# Nanobody mutations at a helical site on Pseudolabrys FliS

The target was the flagellar protein FliS from Pseudolabrys, possibly a single domain of it. The site lay almost entirely on helices and mixed charged, polar and hydrophobic side chains.

Target sequence: MAQQATHSMVASIYRTTAATTSPLAGVVMLYDRVIQELSRTVAALEHKRLDQAFGHLEAATTILRGLCHNLNFDKGGAVAEHMRDTYVRLILSALHSLGKPDAIARFNKLIVAVTDLRDAWADVRVQQAKATAERG

Starting nanobody (VHH, 119 residues): EVQLLESGGGLVQPGGSLRLSCAASGRISSFLAMAWFRQAPGKERELVSEIGADGYTYYADSVKGRFTISRDNSKNTLYLQMNSLKPEDTAVYYCNARAVRRREYVQYWGQGTLVTVSS

Nothing was tested at the bench: all structures and changes in binding were computed. Numbering runs sequentially along each chain, without an antibody scheme. All mutations were in the nanobody, and each variant was made from and compared with the baseline, the best design up to that point.

## 1. D54W

D54W scored far below the starting design. In CDR2, D54 had sat near the like-charged target residue D32. Tryptophan removed that pairing, yet the variant could not be placed reliably, perhaps because the ring was too bulky or the carboxylate was useful.

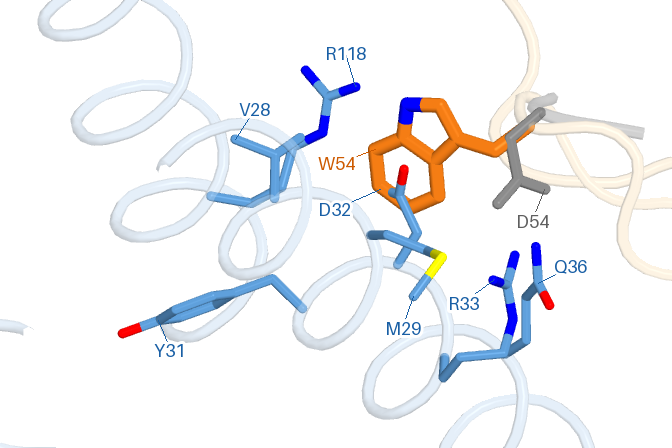
D54W laid onto the baseline pose near target D32, R33 and Q36, with the old side chain gray, the new one orange and target residues blue. These views use one predicted model apiece and draw its polar contacts as dashes; the discussion ignores those that don't recur across predictions.

## 2. V100G

With V100G, computed binding went down sharply. This CDR3 valine had rested against target V112 and T115. Glycine left the pose uncertain, probably by removing nonpolar contact and loosening the loop.

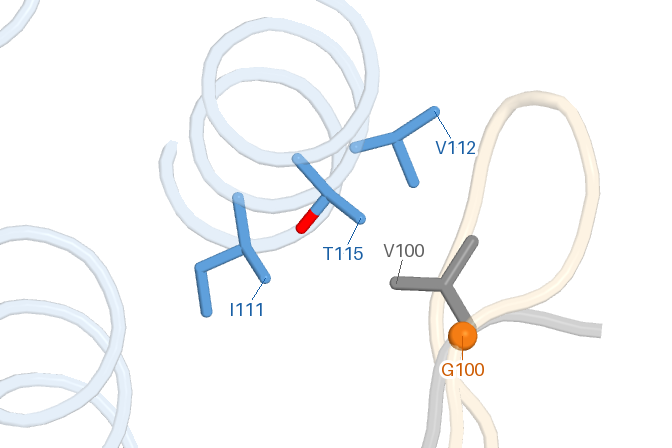
V100G laid onto the baseline pose beside target I111, V112 and T115.

## 3. Y105G

Predicted affinity fell steeply for Y105G. The CDR3 tyrosine had lain across target S39, N108 and I111, and no dependable pose emerged without it. Its broad ring plausibly bridged the two helical stretches bearing these residues.

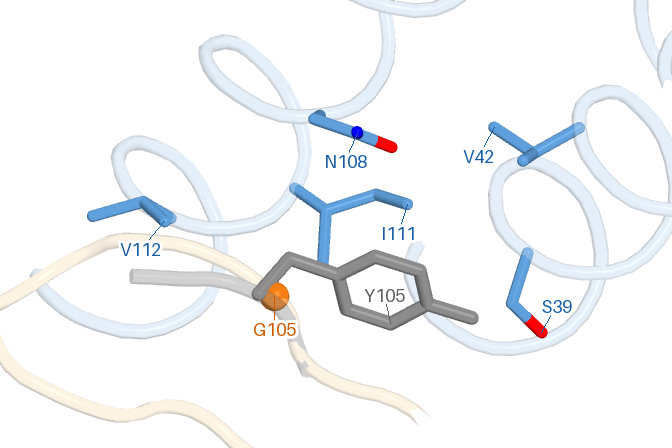
Y105G laid onto the baseline pose near target S39, N108 and I111.

## 4. Y58M and Y105R

Together, Y58M and Y105R scored far below the baseline. Y58 in CDR2 had contacted target R40 and H56, while Y105 covered the patch around target I111. Flexible chains replaced both rings and the binding mode became unclear, but the mutations' separate effects could not be resolved.

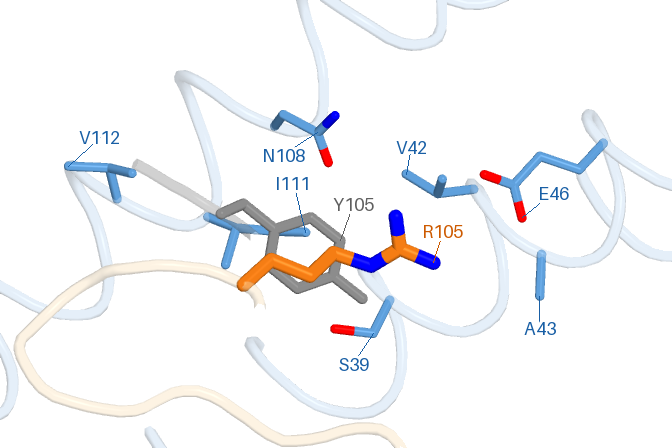
Y105R with target S39, N108 and I111.

## 5. D54T

D54T brought a large fall in predicted affinity. Threonine removed the negative charge near target D32 without adding much bulk, yet docking was again uncertain. Size alone therefore seemed insufficient to explain D54W, and the carboxylate may have been favorable beside target R33.

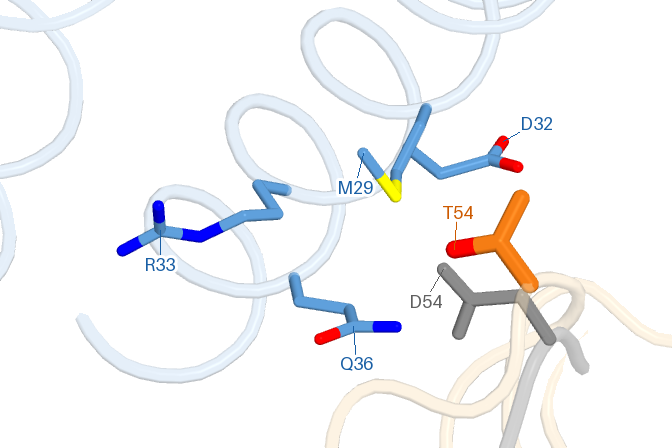
D54T with target M29, D32, R33 and Q36.

## 6. Y58H and Y105N

Computed binding went down for the pair Y58H and Y105N. No trustworthy pose replaced the tyrosines' contacts with target R40 and H56 and with the I111 patch. The smaller polar side chains may have covered these surfaces poorly, although neither mutation was isolated.

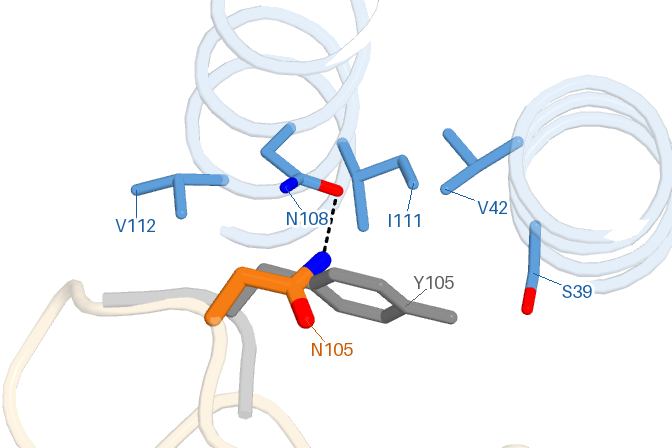
Y105N with target S39, N108 and I111.

## 7. G52Y

G52Y scored about level with the baseline and was not kept. The CDR2 glycine had only grazed target Q36, whereas tyrosine met S39 and R40 in a shifted pose. Nanobody L47 gained contact with target H47, Y56 reached target R40, and D54 formed a salt bridge to that arginine. Meanwhile, framework F37 lost target A43 and H47, and R45 also lost H47. The gains and losses apparently cancelled.

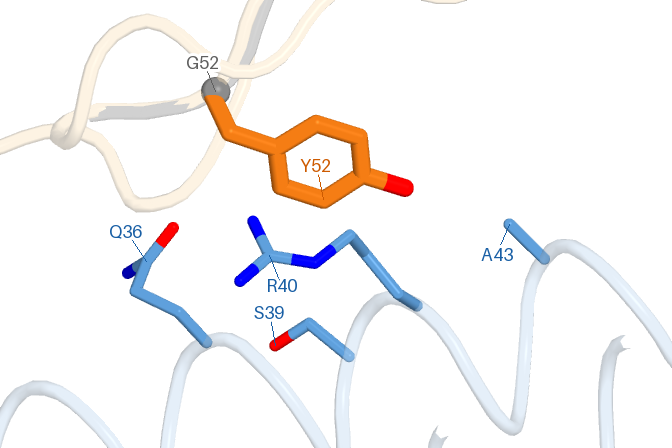
G52Y near target Q36, S39 and R40, with the old binder laid onto the new pose.

## 8. E104V

Predicted affinity was essentially unchanged by E104V, which was not adopted. Glutamate and valine alike only brushed target V112, suggesting that this CDR3 position was too peripheral for the exchange to matter.

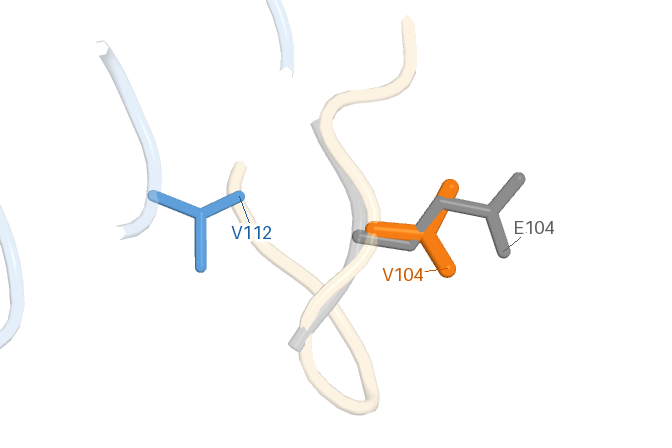
E104V beside target V112.

## 9. Y56K

Y56K sent computed binding far down. The CDR2 tyrosine had leaned on target R33, and the lysine variant lacked a well-defined pose. Repulsion between the new positive charge and that arginine was a likely cause.

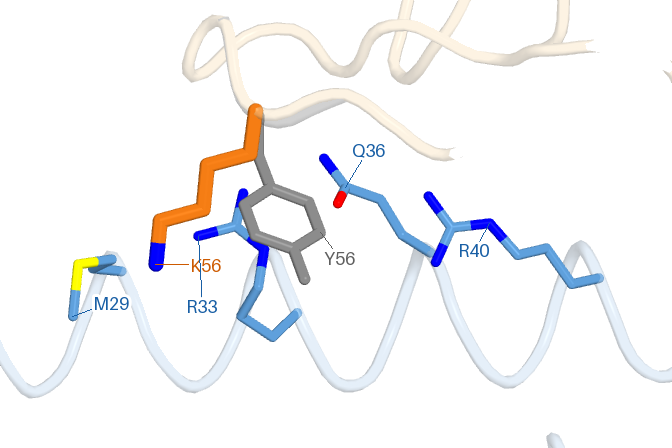
Y56K laid onto the baseline pose near target R33, Q36 and R40.

## 10. R103D

The charge reversal R103D scored far below the baseline. R103 in CDR3 had formed a salt bridge with target D116. Aspartate presumably turned attraction into repulsion, and the complex could no longer be modelled with confidence.

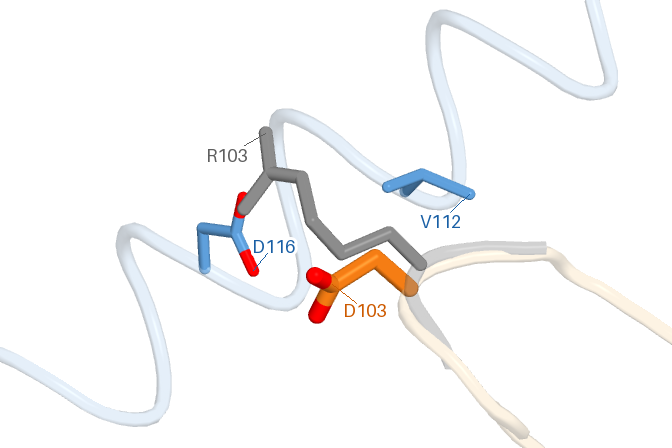
R103D laid onto the baseline pose near target V112 and D116.

## 11. Y56N

Predicted affinity rose with Y56N, which became the baseline. Asparagine retained the tyrosine's contact with target R33, and nanobody D54 gained a hydrogen bond to target Q36. A smaller, neutral side chain may have let CDR2 settle more closely against the helix.

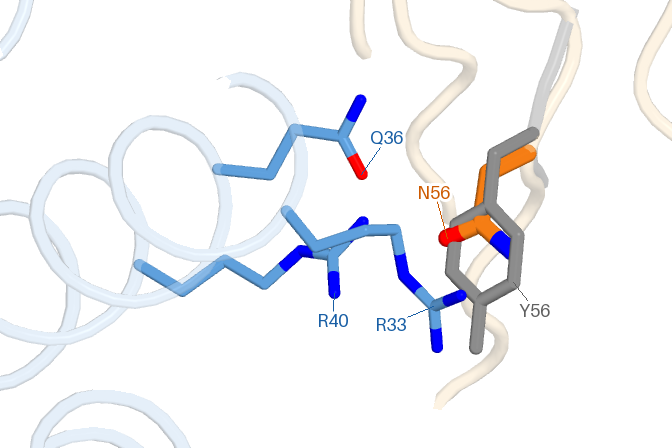
Y56N with target R33, Q36 and R40.

## 12. D54F and N56Y

Combining D54F with the reversion N56Y lowered computed binding greatly, and the pose was unresolved. Phenylalanine could not reproduce the hydrogen bond from D54 to target Q36, while tyrosine restored the lower-scoring ring at the position facing target R33. Both may have contributed, though the result matched the earlier losses on replacing D54.

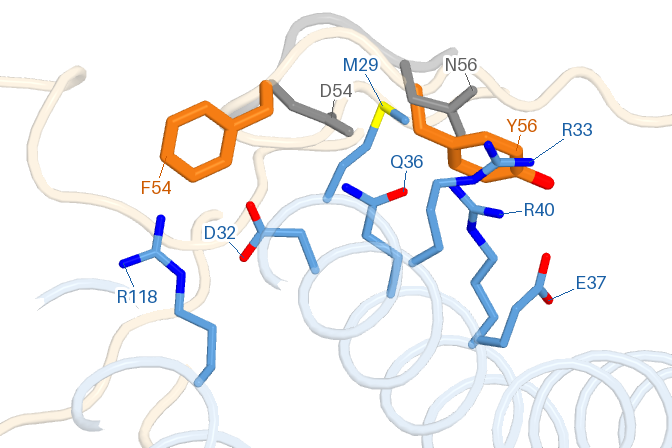
D54F and N56Y laid onto the baseline pose near target D32, R33, Q36 and R40.

## 13. Y58V

Y58V scored far below the baseline. The tyrosine had spanned target R40 and H56, and no reliable placement was found with valine. This single mutation suggested that a short aliphatic side chain could not replace a ring able to lie against arginine and histidine.

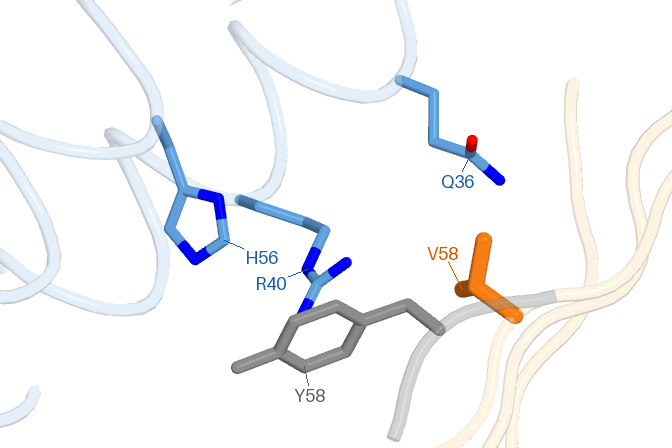
Y58V with target Q36, R40 and H56.

## 14. E50D

Computed binding went up greatly with E50D, and the mutation was carried forward. Like glutamate, the CDR2 aspartate lay against target R40 and formed a salt bridge with it. Framework E44 also gained a salt bridge to target K48. The shorter acid may have seated the nanobody better, but the contacts did not fully explain so large a gain.

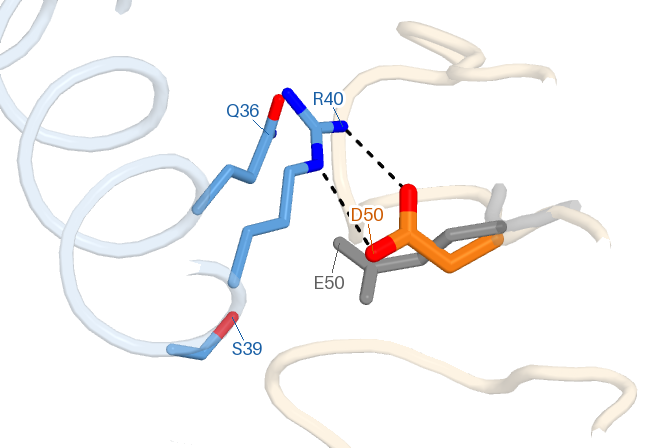
E50D with target Q36, S39 and R40.

## 15. R103Q

R103Q left predicted affinity about the same, so arginine was retained. A hydrogen bond replaced the salt bridge to target D116, and nanobody R98 lost its packing against target S39. Taken with R103D, this suggested that D116 accepted a hydrogen-bond donor, charged or neutral, but not another acid.

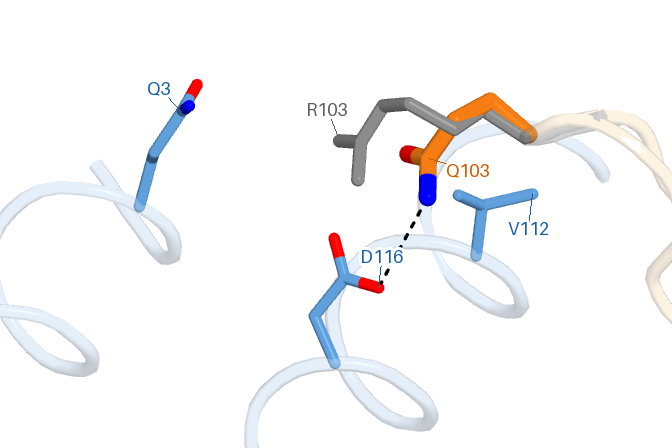
R103Q with target V112 and D116.

## 16. F31L and L32V

The CDR1 pair F31L and L32V scored above the baseline, and both were kept. Position 31 had no persistent target contact before or after. V32 preserved the leucine's contact with target I35 and added Q36, while nanobody V100 lost touch with target V112. The smaller side chains may have improved the loop's fit, but neither could be credited alone.

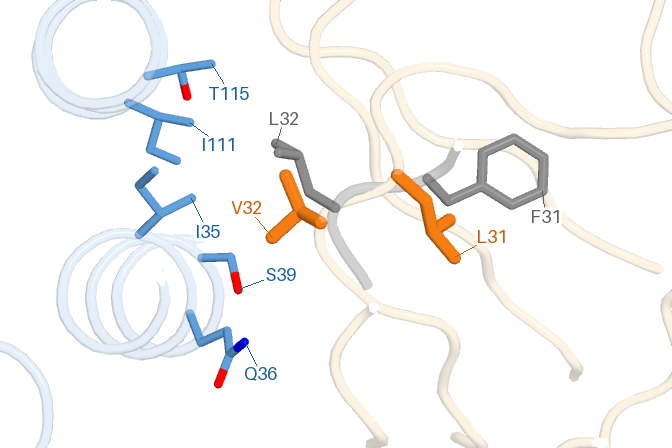
F31L and L32V near target I35, Q36 and S39.

## The best design and what the predictions favored

The best design carried F31L, L32V, E50D and Y56N. It scored far above the start, and its interface was predicted with confidence.

Final sequence: EVQLLESGGGLVQPGGSLRLSCAASGRISSLVAMAWFRQAPGKERELVSDIGADGNTYYADSVKGRFTISRDNSKNTLYLQMNSLKPEDTAVYYCNARAVRRREYVQYWGQGTLVTVSS

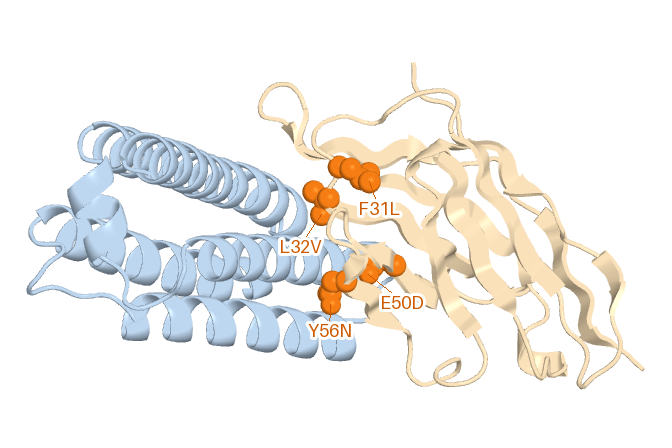
The whole final complex, with the target pale blue, the nanobody pale orange and side chains that differ from the start as orange spheres.

Against target R33, Q36 and R40, the predictions favored short, acidic or neutral polar side chains in CDR2. In the final model, D50 paired with R40, and D54 formed a salt bridge to R33 despite remaining near D32. Both D54 and N56 hydrogen-bonded to Q36.

Aromatic and aliphatic contacts flanked this network: nanobody Y58 against target R40 and H56, Y105 against S39, N108 and I111, V100 against T115, and V32 against I35 and Q36. Target D116 suited a donor at position 103, either arginine or glutamine. Further contacts, never mutated, included hydrogen bonds from R98 to target S39 and from Q107 to target E46, and framework F37, E44 and R45 against target A43, H47 and K48.

The predictions argued against removing the acid at 54, the rings at 58 and 105 or the side chain at 100, and against introducing like charges opposite target R33 or D116.